# A helical minibinder against UPF0102 protein EYG84_03000

The target is UPF0102 protein EYG84_03000, from Bacteria candidate phyla, or possibly one domain of it: MKNNPQNHRQIGDIGENQAVEFLEKLGYRILQQNFCIRGGEIDIIAKDGEIFIFVEVKTRNNQSFGIPEESISPQKLKFIQRSISLYLKQRHLSEFDTDFRIDLIAIESMKELSEIRHYKNAFVFDDF

The starting design is an 81-residue minibinder: MRASDIDRANQERQREALAALVDAFRALQDEAGSPDRDLIAFYIRRGEEILADPDRPVNTSTSMPMLRFLKAVRAEIERRR

Here is the predicted structure of the unmutated complex.
């Protein structure tokens, strides 16, 4: 099946598959992709030993972006938080007793090679 | 080395947020009701314990539930006034 660069959804799916392969090479165990709830989504859920890793994947396929990959809106963080709470609750886990991180994988697609950057604990909940 | 620099910066941000959460909880200790006051004291102790160990990583699982509880306590105090 051929890639269609005209479809942003297909480009995002390719990036998510690249992120999964990257995480697996780090020794993480992939539990789920695309955990969806109303108002939120977690791209990849993995485990590093006993620590749950909730992964946001950002894909860019245009060098003209030149934009740092750090920014996530407060609204998006709120949706991620809600999604994590529900995921843990569905598995009968307390977020007070469960160790987890939220990581960012940024993928910059170049013509010949994708550059993958992995940022651990990339998001801070500091909305006081 | 570049990736490790970013991971270190993220850890500094996580630790700063945890310290701010502890301070915010201390500011609410005397205003909170009985069941909330006990959990506030627990979070202050937990946060101080983590912060006292500079080699202990601060994961999102530390600060995320604290912030949600802080907001709930503030809302409860505001409603009682």
């Amino acid at each position: 099946m051929k890639n269609n660069p005209q479809n942003h959804r297909q480009i995002g799916d390719i990036g998510e598959n690249q992120a999964v392969e990257f995480l697996e090479k780090l020794g993480y165990r992939i539990l789920q992709q695309n955990f969806c709830i109303r108002g939120g989504e977690i791209d990849i859920i993995a485990k590093d030993g006993e620590i749950f890793i909730f992964v946001e994947v950002k894909t860019r396929n245009n060098q003209s972006f030149g934009i740092p990959e750090e920014s996530i809106s407060p609204q998006k963080l709120k949706f991620i938080q809600r999604s994590i709470s529900l995921y843990l609750k569905q598995r009968h886990l307390s977020e007070f007793d469960t160790d987890f991180r939220i990581d960012l994988i940024a993928i910059e697609s170049m013509k010949e090679l994708s550059e993958i950057r992995h940022y651990k604990n990339a998001f801070v909940f500091d909305d006081f | 080395m570049r990736a490790s620099d970013i991971d270190r910066a993220n850890q500094e941000r996580q630790r700063e947020a945890l310290a701010a959460l502890v301070d915010a909880f201390r500011a609410l200790q005397d205003e909170a009701g009985s069941p909330d006051r006990d959990l506030i004291a627990f979070y202050i102790r937990r946060g101080e314990e983590i912060l006292a160990d500079p080699d202990r990583p601060v994961n999102t699982s530390t600060s995320m539930p604290m912030l949600r509880f802080l907001k709930a306590v503030r809302a409860e105090i505001e409603r009682r006034r």

The site includes a strand bearing target F100, R101 and I102, a helix bearing Q81, I84 and S85, a loop around E95 and D99, and the C-terminal stretch from Y119 to F128. Binder helix 1 follows that stretch, while helix 3 begins against the strand and extends toward target F128.

All structures and outcomes here are model predictions, and experiments might show otherwise. Each variant is compared with the baseline, the best design up to that point. Substitutions always refer to the binder.

## Q11N, N59P, M64H and P65R

Together, Q11N, N59P, M64H and P65R are predicted to be very harmful, leaving no reliable binding pose. Proline cannot reproduce the side-chain hydrogen bonds from binder N59 to target D99 and N121. Histidine may also suit the largely hydrophobic surroundings of binder M64 (target Q81, I84, F100 and F125) poorly.

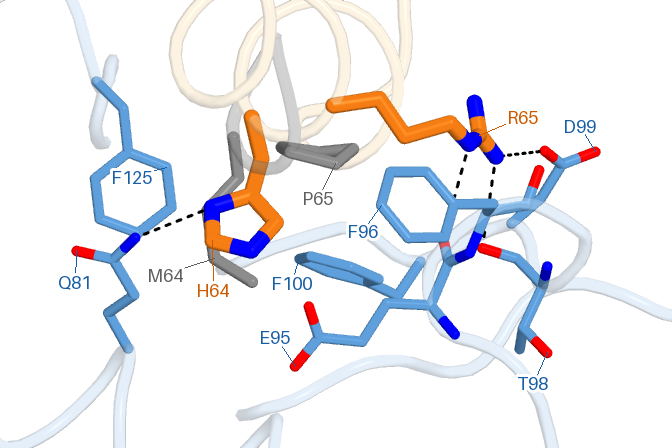
M64H and P65R near target Q81, E95, F96 and F100, with old side chains gray, new ones orange and target residues blue. The close-ups each come from a single predicted structure, whose polar contacts are dashed; the text follows the consensus of the predictions, so the two can differ.

## N59L, T60S, M64Y and P65R

With N59L, T60S, M64Y and P65R, the modelled interaction is about unchanged. Binder Y64 still packs against target F100 and F125, while R65 gains a salt bridge to target D99 and hydrogen bonds to the neighboring backbone. Binder positions 59 and 61 lose their hydrogen bonds to that aspartate, which may offset the gains. The baseline stays.

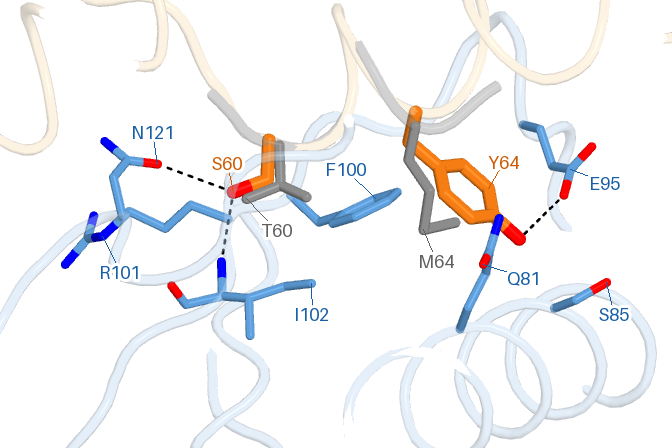
T60S and M64Y with target Q81, F100, I102 and N121.

## Q14Y, N59M, P65N and R68N

The combination of Q14Y, N59M, P65N and R68N is predicted to be harmless but brings no gain, and is not kept. The binder adopts a different pose. Its position 14 gives up hydrogen bonds to the target backbone, while N65 takes over from R68 in bonding to target S85 and E95.

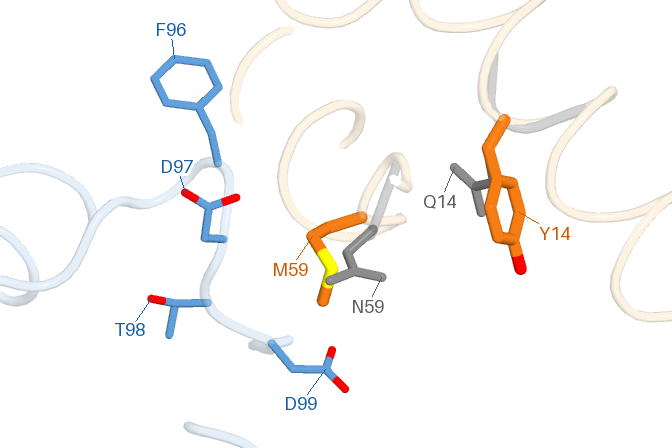
N59M and Q14Y with target F96, D97, T98 and D99, the old binder overlaid on the new pose.

## Q11Y, A20L, S61R and L67H

A variant carrying Q11Y, A20L, S61R and L67H is predicted to bind far worse, with no dependable pose. Binder S61 normally sits against target D99 and the F100 backbone, where arginine may not fit. Binder A20 and L67 both touch target F128, so that packing could suffer too.

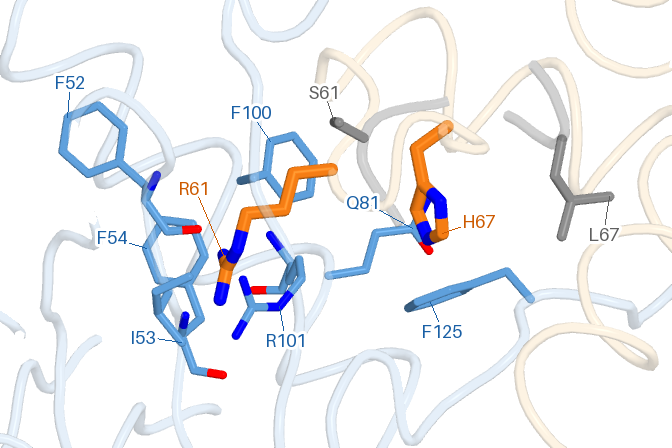
S61R and L67H overlaid on the baseline pose, near target Q81, F100, R101 and F125.

## R46E and N59L

R46E and N59L are predicted to be harmless, without displacing the baseline. Binder R46, in helix 2, only grazes target F96 and has little to lose. Leucine at loop position 59 trades hydrogen bonds for packing on target D99, and the adjacent binder V58 picks up a backbone hydrogen bond to target N121.

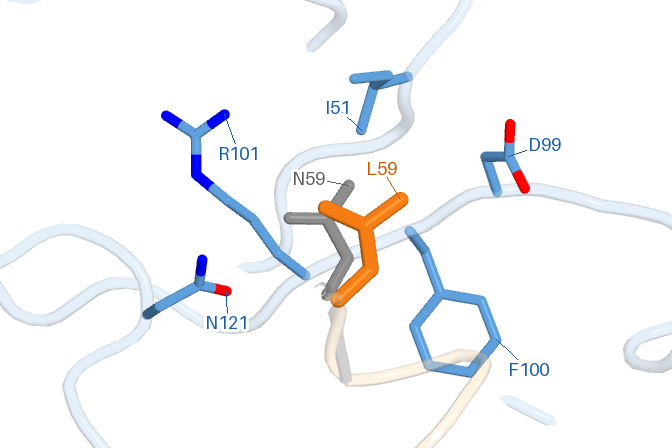
N59L among target I51, D99, R101 and N121.

## D7V and K71Y

Under D7V and K71Y, the modelled interaction gets weaker. Valine cannot keep the hydrogen bond from binder D7 to the target K120 backbone, and binder N10 loses its bond there too. Binder Y71 gains contacts with target D127 and F128, apparently too little to make up for a looser helix 1.

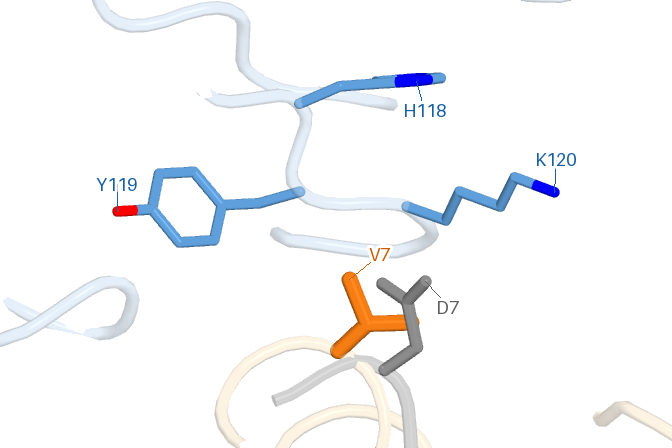
D7V beside target H118, Y119 and K120.

## L21E and S61A

The pair L21E and S61A is predicted to be very harmful, and no credible pose emerges. Glutamate puts a charge where binder L21 packs on target F128. Alanine removes the binder S61 hydroxyl, a hydrogen-bonding group beside target D99 and F100. Either could be responsible.

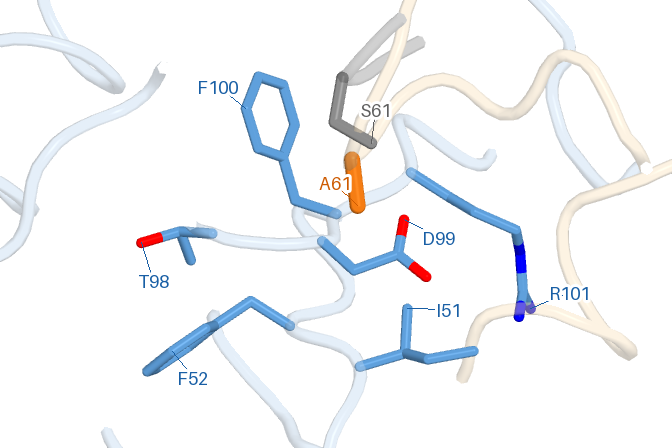
S61A overlaid on the baseline pose, near target D99, F100 and R101.

## N10I and T60S

With N10I and T60S, the design is predicted to bind better and becomes the baseline. Binder I10 exchanges a hydrogen bond to the target K120 backbone for packing on target Y119 and A122, a patch that seems to suit a hydrocarbon side chain. At the start of helix 3, S60 retains the hydroxyl and the bonds to target I102 and N121. Neither substitution is tested alone.

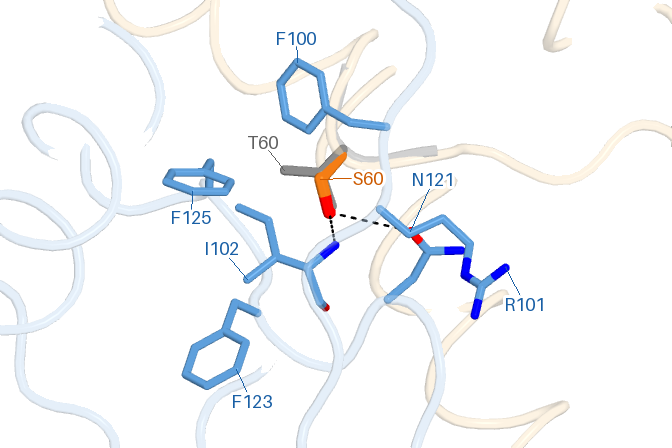
T60S with target F100, R101, I102 and N121.

## L21E, R68F, L70Y and R74A

Combining L21E, R68F, L70Y and R74A makes the modelled interaction much weaker, with no trustworthy pose. Three of these binder positions lie by target F128. The fourth, R68, forms a salt bridge with target E95 and a hydrogen bond with S85, neither of which phenylalanine can supply.

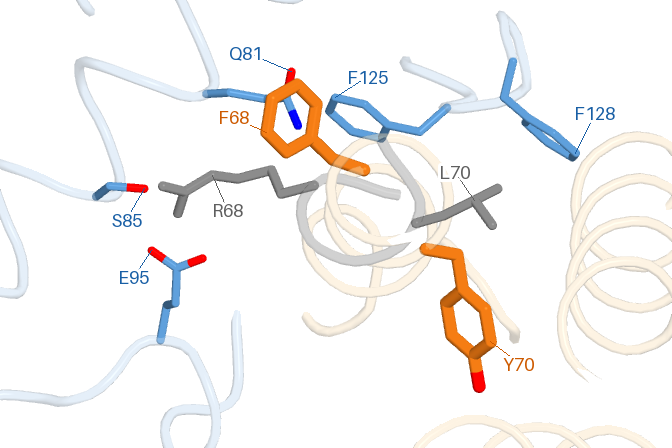
R68F and L70Y overlaid on the baseline pose, near target S85, E95 and F128.

## I10V and L70I

I10V and L70I are predicted to be harmful. Binder I70 still packs on target F128, but V10, one carbon shorter than isoleucine, loses the packing on target Y119 and only brushes A122. Reach at position 10 therefore seems to matter, although binder S60 also loses a hydrogen bond to target N121.

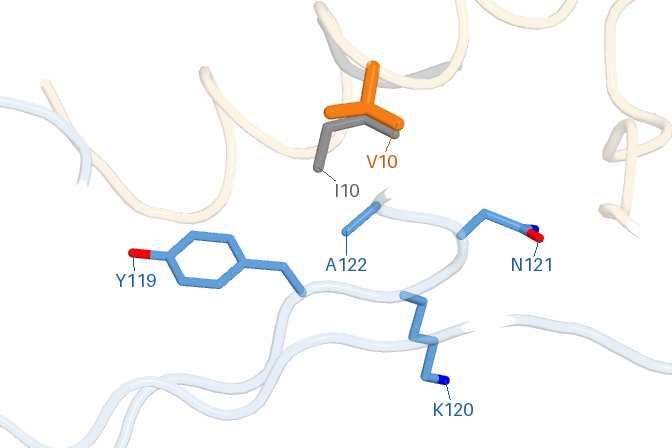
I10V beside target Y119, K120, N121 and A122.

## S61Y and R68Q

A design with S61Y and R68Q is predicted to bind much worse and has no well-defined pose. Tyrosine puts a large ring where binder S61 closely approaches target F100. Glutamine, shorter than arginine and neutral, cannot form the salt bridge to target E95.

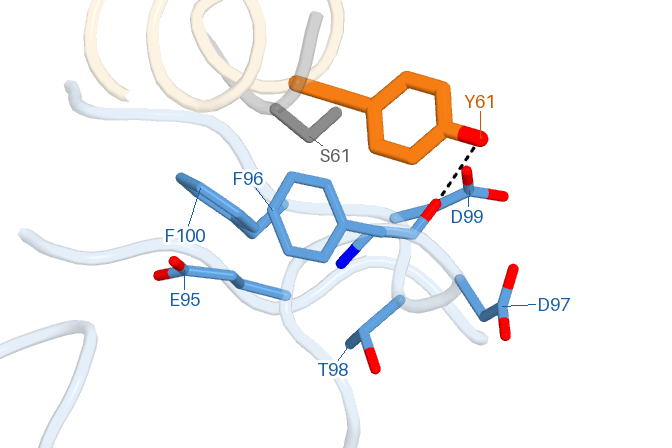
S61Y near target E95, F96, D99 and F100.

## A3P and L67T

A3P and L67T are predicted to be helpful, and both are carried forward. Position 3, near the binder's N-terminus, makes no lasting target contact before or after. In helix 3, T67 keeps the packing on target F128 but loses that on F125, while binder K71 now also rests on F128. The smaller residue may let this region settle differently, but the contacts do not clearly explain the gain.

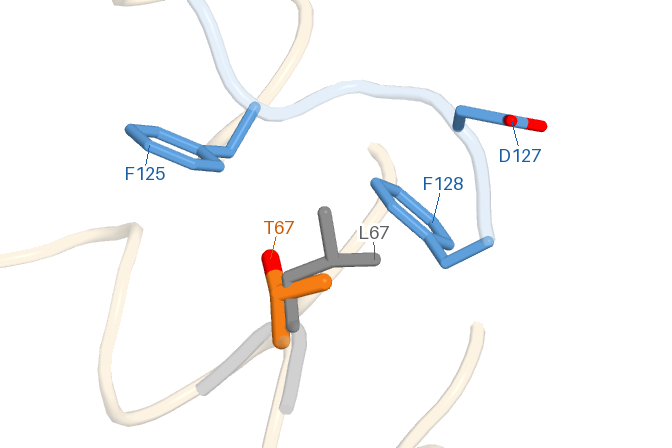
L67T with target F125, D127 and F128.

## D7Y, N59F, S60A and S61D

With D7Y, N59F, S60A and S61D, the modelled interaction gets much weaker. Binder F59 and A60 lose the hydrogen bonds to target N121, and A60 also loses the one to the target I102 backbone. Binder D61 keeps its bonds to target F100 but brings a negative charge close to target D99, which probably repels it.

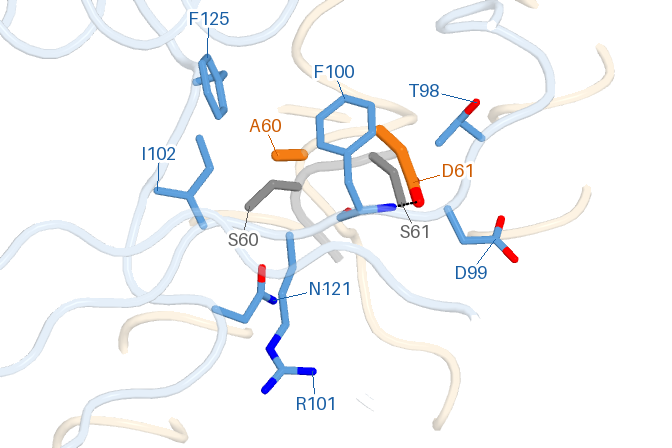
S60A and S61D with target D99, F100, I102 and N121.

## S63I and M64H

S63I and M64H are predicted to be very harmful. Binder I63 adds packing on target V124, but H64 loses the contacts methionine makes with target I84 and F125. Since tyrosine is tolerated here in an earlier combination and still reaches F125, the likely problem is histidine's smaller, more polar ring.

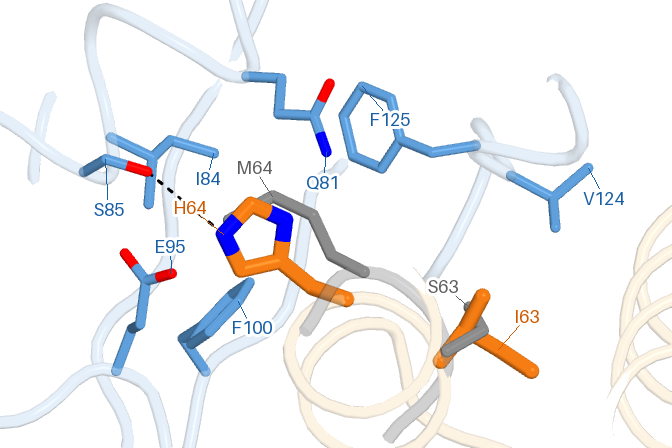
M64H and S63I with target I84, F100, V124 and F125.

## D7E and T67S

After D7E and T67S, the binder is predicted to bind worse. Binder E7 gains packing on target Y119, but S67, lacking threonine's methyl group, only skims target F128. Binder R74 also loses its hydrogen bond to that residue's backbone. Position 67 seems to need some nonpolar bulk.

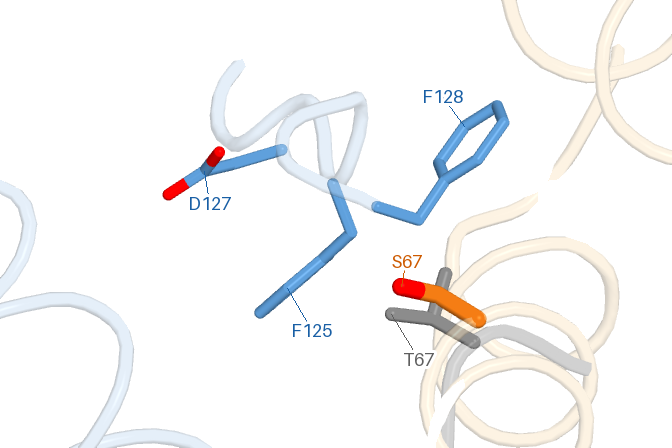
T67S beside target F125, D127 and F128.

## Q14N, N59L, T67I and E76A

The set Q14N, N59L, T67I and E76A is predicted to be harmful. The shorter amide of binder N14 still bonds to the target N121 backbone but no longer reaches F123 or V124. Binder L59 and S60 both lose their hydrogen bonds to target N121. These losses plausibly outweigh the packing that binder I67 gains on target F125; position 76 stays out of contact.

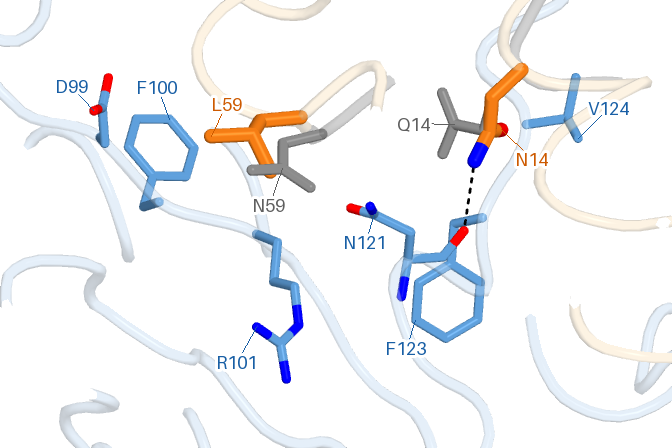
N59L and Q14N with target D99, N121, F123 and V124.

## D7Q, A17I, D55E and N59L

With D7Q, A17I, D55E and N59L, the modelled interaction gets stronger, and all four enter the baseline. Binder Q7 restores a hydrogen bond to the target K120 backbone, and the larger I17 reaches target F128 as well as D126. Binder L59 packs on target D99 and R101, while E55 makes no stable target contact. Because N59L also appears in neutral and unfavorable variants, the helix 1 substitutions are the likelier contributors.

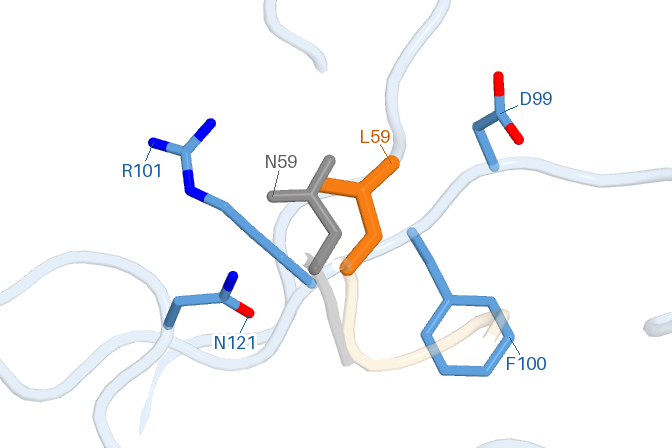
N59L with target D99, F100, R101 and N121.

## Q7H, R68Q, L70I and R74N

Together, Q7H, R68Q, L70I and R74N are predicted to bind far worse, yielding no convincing pose. They replace the glutamine bonded to target K120, remove the salt bridge to target E95 and alter two side chains by target F128. Their separate effects cannot be told apart.

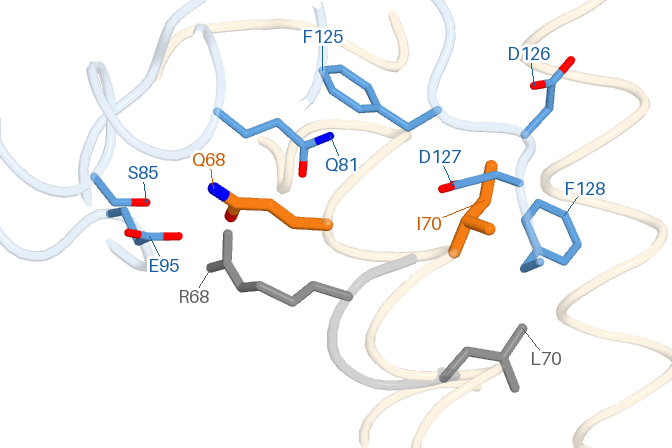
R68Q and L70I overlaid on the baseline pose, near target E95, F125 and F128.

## A24L and R68V

A24L and R68V are predicted to be very harmful, again without a reliable pose. Binder A24 has no persistent target contact, whereas valine at 68 abolishes the salt bridge to target E95. That loss is the more obvious explanation, though leucine could also disturb the binder's own packing.

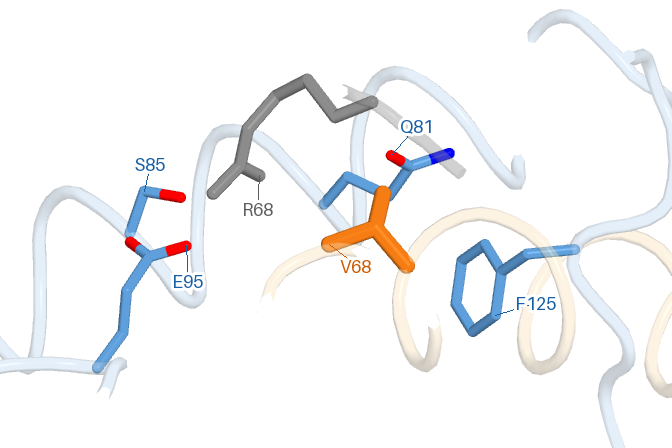
R68V overlaid on the baseline pose, near target Q81, S85, E95 and F125.

## What the target asks of a binder

The best design carries A3P, D7Q, N10I, A17I, D55E, N59L, T60S and L67T: MRPSDIQRAIQERQREILAALVDAFRALQDEAGSPDRDLIAFYIRRGEEILADPERPVLSSTSMPMTRFLKAVRAEIERRR

It is predicted to bind far better than the starting design, with a confidently modelled interface.

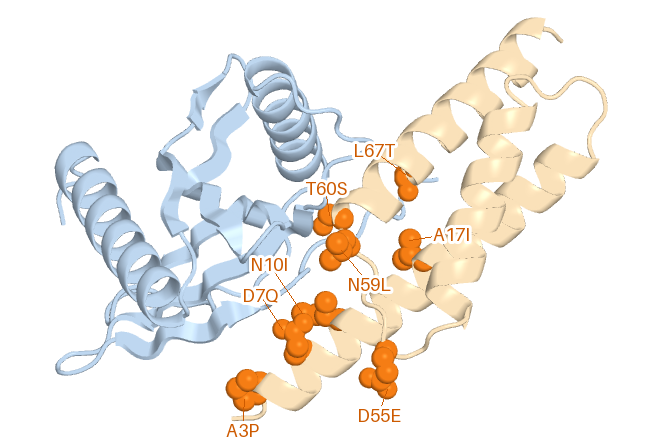
The final complex, target pale blue and binder pale orange, with side chains that differ from the start as orange spheres.

The predictions favor small hydroxyl-bearing residues at binder positions 60 and 61, where helix 3 hydrogen-bonds to the backbone of target F100 and I102. Beside them, position 64 suits a large, mostly nonpolar side chain that reaches target F100 and F125. Arginine is favored at 68, opposite target E95; the only variant that tolerates its loss adopts another pose.

Along helix 1, the models favor glutamines at 7 and 14 to bond with the target backbone, and isoleucine at 10 against target Y119 and A122. Target F128 gathers nonpolar contacts from binder I17, A20, L21, T67 and L70, while binder R13 and K71 pair with target D126 and D127.

The same predictions argue against replacing binder S61, placing histidine at 64 or glutamate at 21, and shortening the favored side chains at 10, 14 and 67. Each of these lessons is an inference from substitutions made in combination.